# Variants of a minibinder against ribosomal protein uL23

The starting design was a helical minibinder of 85 residues, modelled with its third helix lying across bacterial uL23, a protein of the large ribosomal subunit. All structures and binding outcomes here came from computation, and none was measured.

Target sequence: MDPHQIIIRPVISEKSYNLIENEGQYTFEVDRRANKNQIKKAVEEAFDVKVKKVNTVNVKSKPKRQGFTRGRTSTWKKAVVKLAEGDRIELFEGV

Starting design: SKRRVLKRLRRSVEEMLASIRSDSPASRELKRKIREMLEVASKRSSVAILKSVFILDVLEVIYGRSPELAVAAIEKHIARLREEQ

Modelled complex:
């Protein structure tokens, strides 16, 4: 599965950058249908790194429209990806 | 797939350029480098184009801290794009 089908965008926040600095962990929004193994492979392919561990969580967004929500809530999947020691994703450097 | 991700890059570039309202030397240079990145990335793989979409998200944050650091970051990314082929 191509990385652009699985990896949607980086999650950029003070918390996510602290995870990089302190734990070597990188945070992405990913396809909700992707499992941990698919995410691992996508990140390894896209960035030429070795992934040690993937943790995922489904994050709910508050509805922004009233009256048209048919019981559905917007959710997105967050992946926290730990790289092998010595591997880095340079895209995030400079922050 | 390359066409789709390139369309996404063009849209993200347009939005970023519109959001930079300062006319400082660093801001003008950043706009020039963003346009250069689009030109270079369009000739590369779909993964390289995707990484260019991601760098714009990072640049938005860096730019809020230091326009000069944003210029440095995009210059490094452009160099990596040029080395891909």
């Amino acid at each position: 599965m191509d990385p652009h089908q699985i990896i949607i965008r980086p999650v950029i926040s003070e918390k996510s950058y602290n995870l990089i600095e302190n734990e070597g962990q990188y945070t992405f929004e990913v396809d909700r249908r992707a499992n941990k193994n698919q995410i691992k492979k996508a990140v390894e392919e896209a960035f030429d790194v070795k992934v040690k561990k993937v943790n995922t969580v489904n994050v709910k967004s508050k509805p922004k429209r009233q009256g048209f929500t048919r019981g559905r809530t917007s959710t997105w999947k967050k992946a926290v990806v730990k790289l092998a020691e010595g591997d880095r994703i340079e895209l995030f450097e400079g922050v | 797939s390359k066409r789709r991700v390139l369309k996404r890059l063009r849209r993200s570039v347009e939005e970023m350029l519109a959001s930079i309202r300062s006319d400082s030397p660093a801001s003008r240079e950043l706009k020039r480098k963003i346009r250069e990145m689009l030109e270079v990335a369009s000739k590369r793989s779909s993964v390289a184009i995707l990484k260019s979409v991601f760098i714009l998200d990072v640049l938005e944050v860096i730019y809020g801290r230091s326009p000069e650091l944003a210029v440095a970051a995009i210059e490094k990314h452009i160099a990596r794009l040029r080395e891909e082929q």

Along helix 3, binder V47, L50 and K51 met target A46, H4 and F47, respectively. Binder F54 and I55 shared target L91, while binder V58, V61 and I62 continued toward target I12, G94 and V95. From the flanking helices, binder R8 hydrogen-bonded to the target backbone, and binder K76 and R80 formed salt bridges with target E93 and E90. Each round mutated the parent sequence, meaning the best binder design up to that point.

Round 1. The mutation S1->L replaced the binder's opening serine, which only grazed target H4. It was predicted to destabilize the complex and was dropped. Leucine rested against target D2 and H4, where a greasy side chain may have been a poor match for polar neighbours.

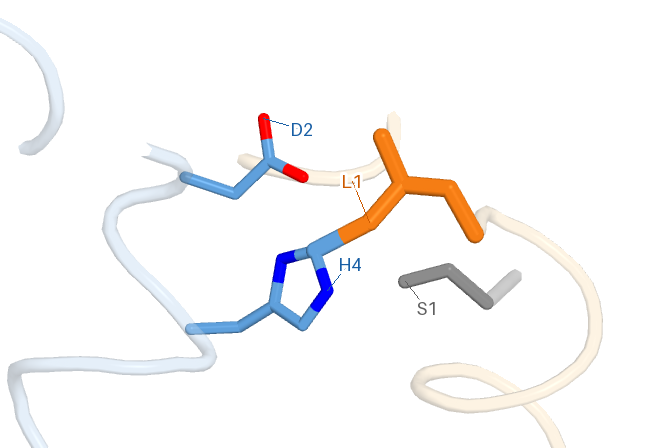
S1->L beside target D2 and H4, with the old side chain gray, the new one orange and target residues blue. These views use one predicted model apiece and draw its polar contacts as dashes; some don't hold up in repeat predictions, and the text doesn't count them.

Round 2. R4->E/F54->I changed a helix 1 arginine with no lasting target contact and the phenylalanine covering target I7 through P10, F47 and L91. The model rated this variant far more likely to bind, and it became the parent sequence. Binder E4 stayed off the target, while I54 kept target P10, F47 and L91. Binder R8, L50 and K51 gained contacts, so a smaller side chain perhaps let the helices settle closer, although neither mutation was tested alone.

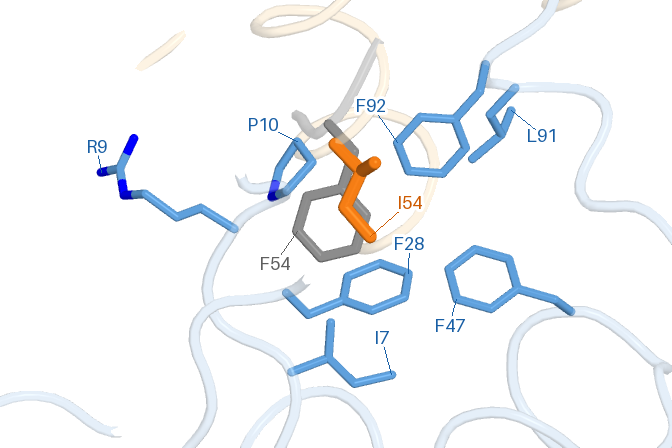
F54->I among target I7, P10, F47 and L91.

Round 3. In S46->P/R80->K, the helix 3 serine had brushed target H4, and the helix 4 arginine had paired with target E90. Predicted stability hardly moved, so the parent sequence stayed. Proline leaned on target H4 and lysine kept the salt bridge, while binder L50 lost target P3. These small changes may have balanced out.

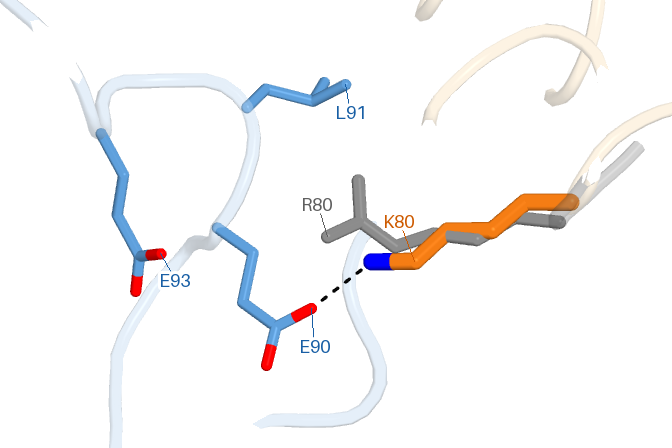
R80->K near target E90, L91 and E93.

Round 4. K51->W/R80->L replaced the lysine that bonded to the backbone of target A46 and lay against F47 and L91, along with the arginine paired with target E90. By the model, binding became far less likely, and both mutations were discarded. No reliable placement emerged. Crowding by tryptophan and loss of the salt bridge were both plausible causes.

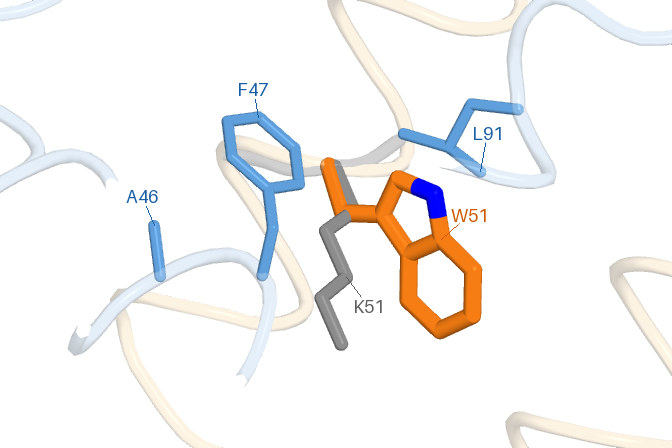
K51->W, laid onto the parent's pose, beside target A46, F47 and L91.

Round 5. V58->L enlarged a helix 3 residue that touched target I12 and F92. The variant was about as likely to bind, by the model, and was not kept. Leucine additionally reached target P10, L91 and V95, while binder R80 lost its packing against target E90. A wider set of contacts thus brought no predicted benefit.

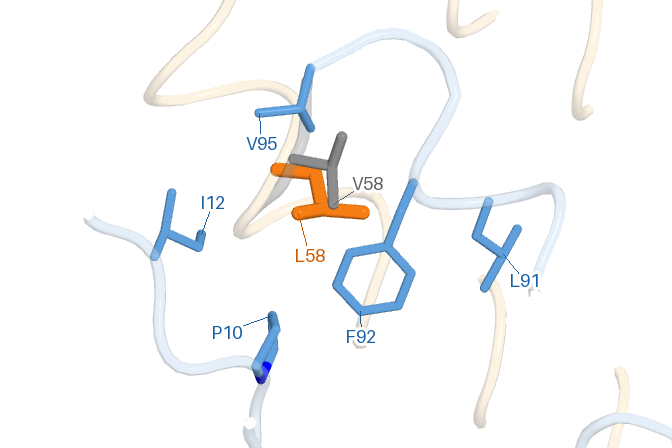
V58->L among target P10, I12, L91, F92 and V95.

Round 6. I54->T altered the isoleucine seated against target P10, F47 and L91. A large destabilization was predicted, and isoleucine stayed. The model could not position this variant with confidence. Threonine is branched like isoleucine but smaller, and its hydroxyl probably suited this nonpolar patch poorly, since burying a hydroxyl costs it its bonds to water.

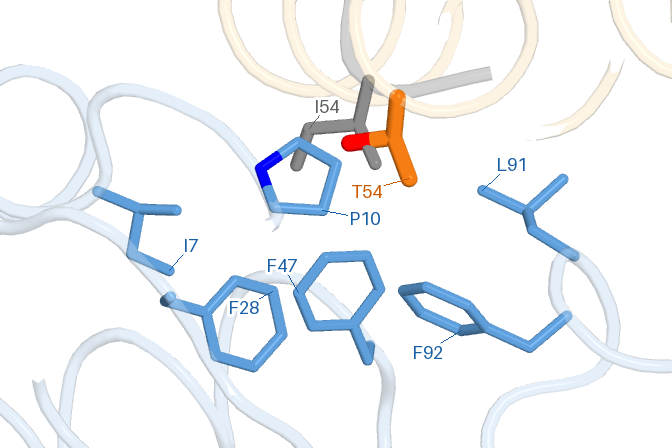
I54->T amid target I7, P10, F47 and L91.

Round 7. Next along helix 3, I55->F replaced an isoleucine resting on target L91. This was predicted to stabilize the complex, and it entered the parent sequence. The new ring made only glancing contact with target L91, so the contacts did not explain the gain.

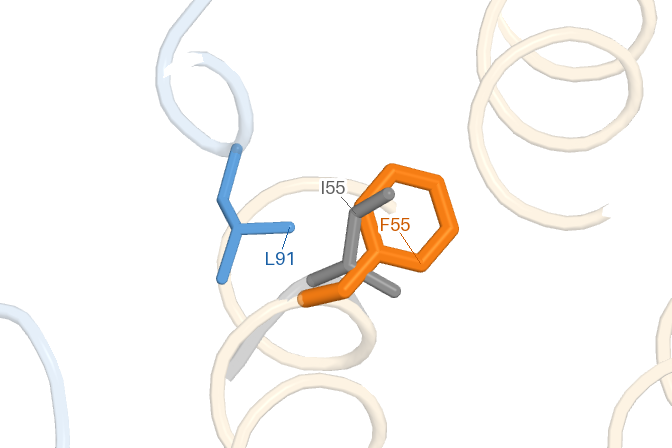
I55->F next to target L91.

Round 8. S42->K/H77->F changed a helix 2 serine without a steady target partner and a helix 4 histidine that skimmed target L91. The prediction was essentially level, and neither mutation was retained. Lysine found no partner either, while phenylalanine settled against target L91, a contact that seemed to add little.

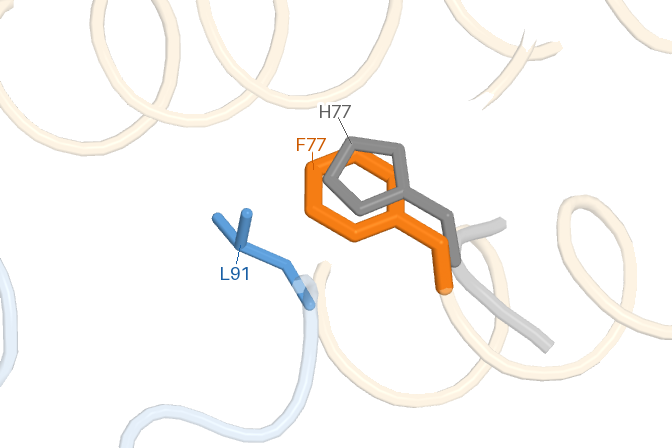
H77->F alongside target L91.

Round 9. L50->K put a charge in place of the helix 3 leucine lying on target P3 and H4. The model judged binding much less likely, leaving the parent sequence in place. There was no trustworthy structure to inspect, but lysine may have been costly to bury where leucine had fitted.

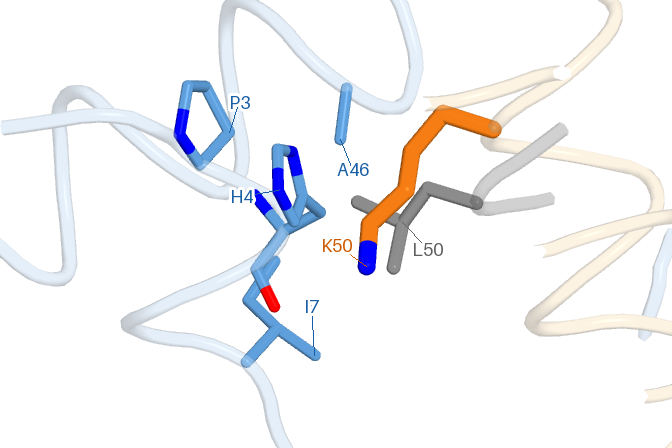
L50->K near target P3, H4, I7 and A46.

Round 10. I54->T/R65->L changed two helix 3 residues, the isoleucine touching target I7, P10, F47 and L91, and the arginine touching target V95. The pair was predicted to destabilize the complex severely and was set aside. Threonine held only target P10 and L91, and leucine made no steady contact. Given round 6, threonine could have accounted for the loss, leaving leucine's effect unknown.

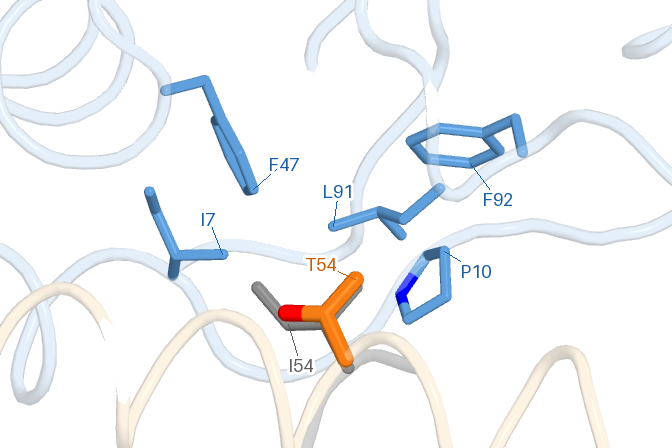
I54->T with target I7, P10, F47, L91 and F92.

Round 11. In L50->A/K51->H, the leucine had covered target P3 and H4, and the lysine target F47 and L91. This variant was far less likely to bind, by the model, and went no further. Alanine reached only target H4, whereas histidine kept lysine's partners and bonded to the backbone of target A46. Binder S1, V5 and R8 all lost contacts with target H4, suggesting that the pair had loosened helix 1 as well.

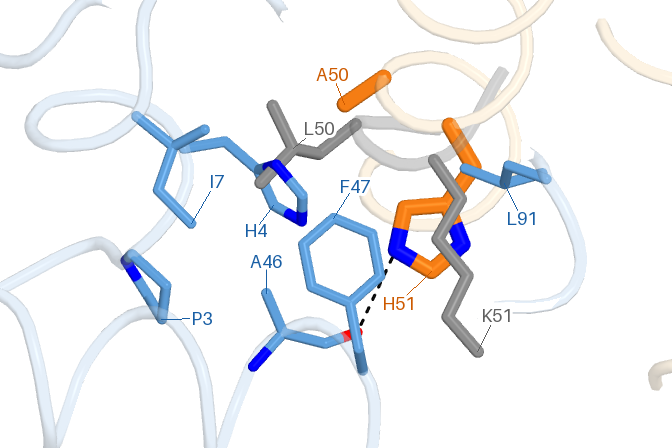
L50->A/K51->H beside target P3, H4, A46, F47 and L91.

Round 12. V47->L/I54->M lengthened the valine on target A46 and the isoleucine on target I7, P10, F47 and L91. The predicted complex was less stable, so the parent sequence stood. Leucine added target P3 and methionine added target F28, but binder R8, L50 and K51 each lost a contact. The longer side chains may have displaced their neighbours.

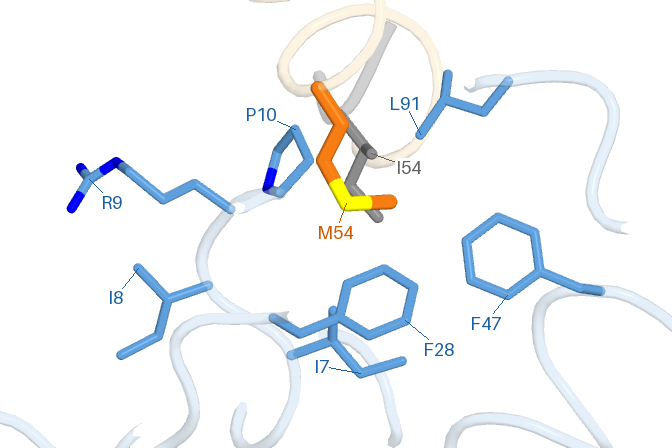
I54->M among target I7, P10, F28, F47 and L91.

Round 13. K51->H/R80->P replaced the lysine against target F47 and L91 and the arginine bridging to target E90. The modelled likelihood of binding was little changed, and the pair was not adopted. Histidine again kept lysine's contacts and bonded to target A46, while proline lost the bridge. By inference, that bridge was dispensable, and the alanine was the likelier culprit in round 11.

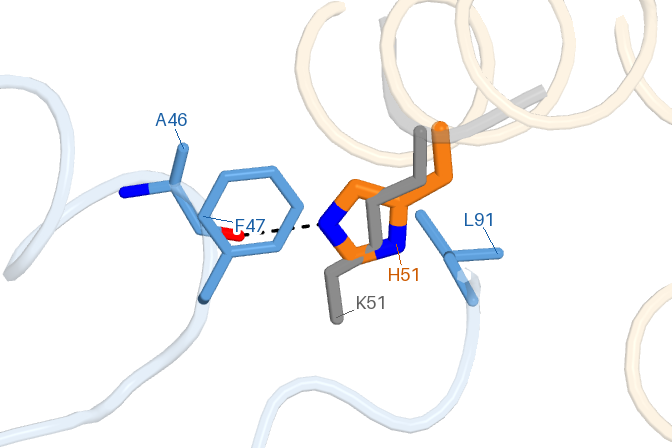
K51->H next to target A46, F47 and L91.

Round 14. R80->K, this time alone, exchanged the arginine paired with target E90. It was predicted neither to stabilize nor to destabilize the complex appreciably, and arginine remained. Lysine formed the same salt bridge, so either positive side chain appeared to serve.

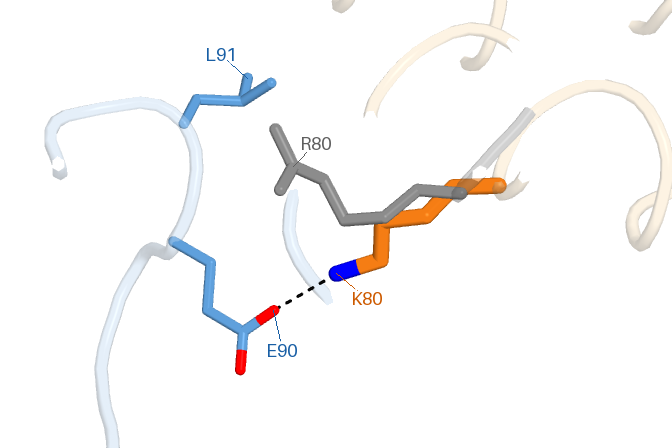
R80->K beside target E90 and L91.

Round 15. K51->R swapped the lysine lying across target F47 and L91 for another positive residue. By the model, binding became more likely, and the mutation joined the parent sequence. Arginine kept both contacts, lay against target A46 and hydrogen-bonded to its backbone, while binder V47 gained target E45. Histidine had also made that hydrogen bond, so arginine's longer reach and added packing were the more plausible advantage.

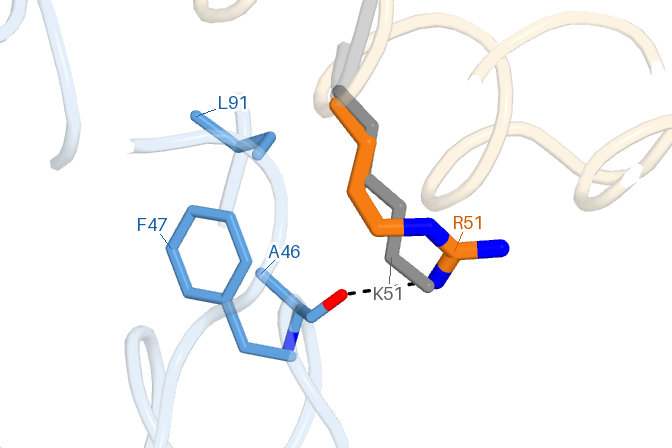
K51->R with target A46, F47 and L91.

Round 16. R51->I/I54->T replaced that arginine, on target A46, F47 and L91, and the isoleucine on target I7, R9, P10, F47 and L91. Strong destabilization was predicted, and the parent sequence was kept. The binder had no dependable modelled position. Threonine had been damaging alone, so the share owed to position 51 could not be judged.

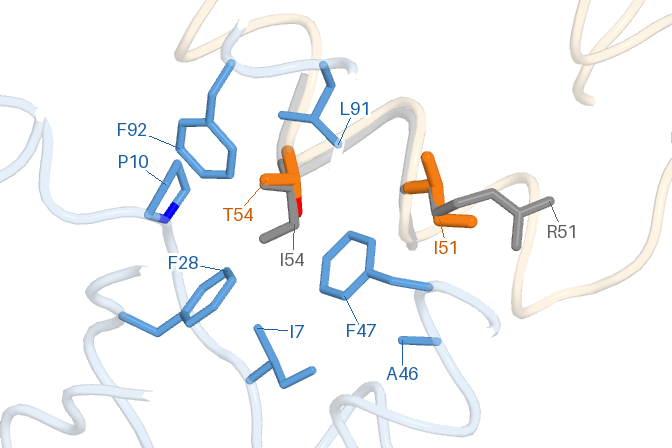
R51->I/I54->T among target I7, P10, A46, F47 and L91.

Round 17. I54->V trimmed one carbon from the side chain touching target I7, R9, P10, F47 and L91. The model found binding about equally likely, and isoleucine was retained. Valine held target P10, F47 and L91, suggesting that nonpolar contact with these mattered most. Its near match in shape to threonine also pointed to polarity as the trouble in round 6.

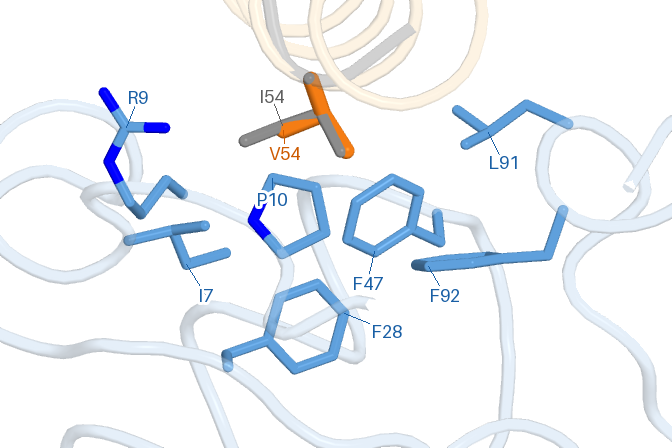
I54->V amid target I7, R9, P10, F47 and L91.

Round 18. In helix 1, V5->Q replaced a valine resting against target H4. The mutation was predicted to destabilize the complex and was left behind. Glutamine hydrogen-bonded to the backbone of target H4, binder S1 shifted its bond to target D2, binder V47 traded target E45 for H4, and binder L50 lost target P3. The new bond apparently did not repay the disturbed packing.

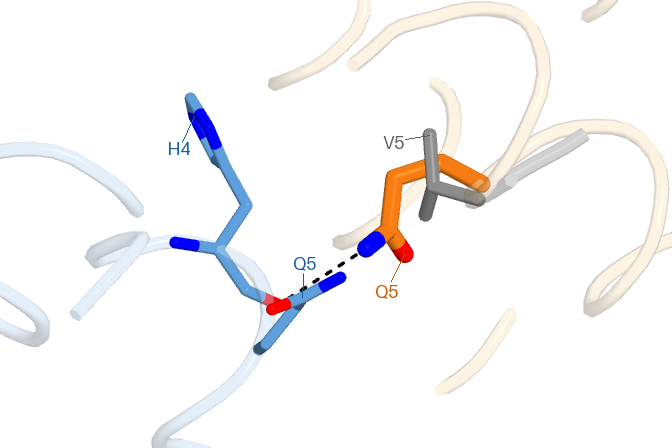
Binder V5->Q beside the target's H4 and Q5.

Round 19. L50->Y introduced an aromatic ring where leucine touched target P3, H4 and I7. Binding was far less likely, by the model, and leucine stayed. Tyrosine lay against target H4, I7 and A46 and bonded to the I7 backbone, and binder K76 gained a salt bridge with target E93. However, binder S1 and R8 each lost a hydrogen bond and binder V47 lost target E45, suggesting that the ring was too bulky here.

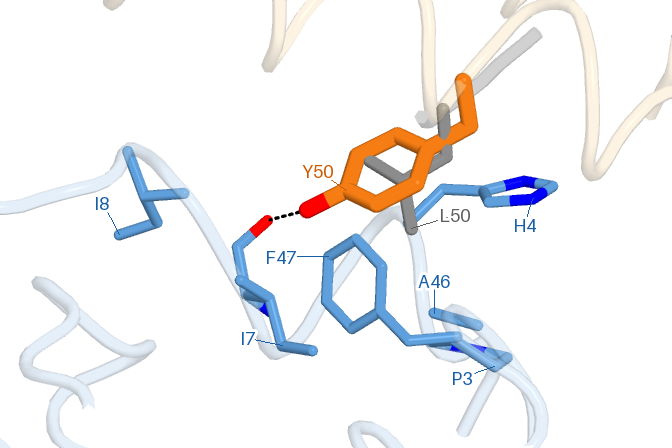
L50->Y among target P3, H4, I7 and A46.

The best design overall came from round 15 and carried R4->E/K51->R/F54->I/I55->F. By the model, it was far more likely to bind than the starting design, and its interface was predicted with confidence.

Final design: SKREVLKRLRRSVEEMLASIRSDSPASRELKRKIREMLEVASKRSSVAILRSVIFLDVLEVIYGRSPELAVAAIEKHIARLREEQ

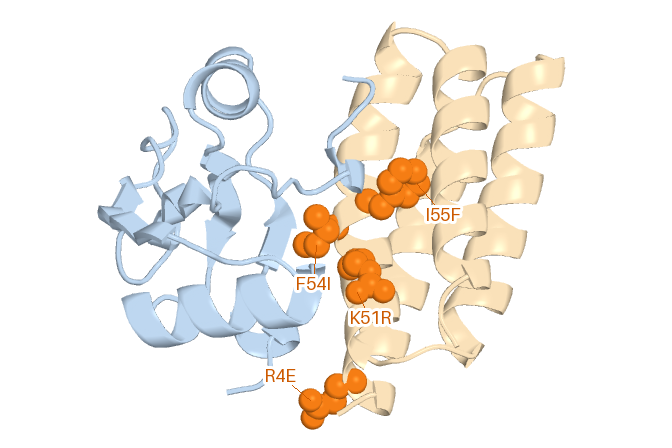
The whole final complex, with the target pale blue, the binder pale orange and side chains that differ from the start as orange spheres.

Against uL23, the predictions favored an interface carried by binder positions 50, 51 and 54 on helix 3. Position 54 did best with a compact, nonpolar side chain, isoleucine or valine, against target P10, F47 and L91. Position 50 favored leucine against target P3, H4 and I7, and position 51 favored arginine, spanning target A46, F47 and L91. In support, binder V5 covered target H4 and binder R8 bonded to the target backbone. Phenylalanine was preferred at binder position 55, for unclear reasons, while positions 58 and 80 tolerated some change.

The predictions argued against threonine at binder position 54, lysine or tyrosine at 50 (and probably alanine), glutamine at 5 and leucine at 1. Extra contacts alone were a poor guide, and the model generally favored side chains that fitted their patch of the target while leaving their neighbours' contacts intact.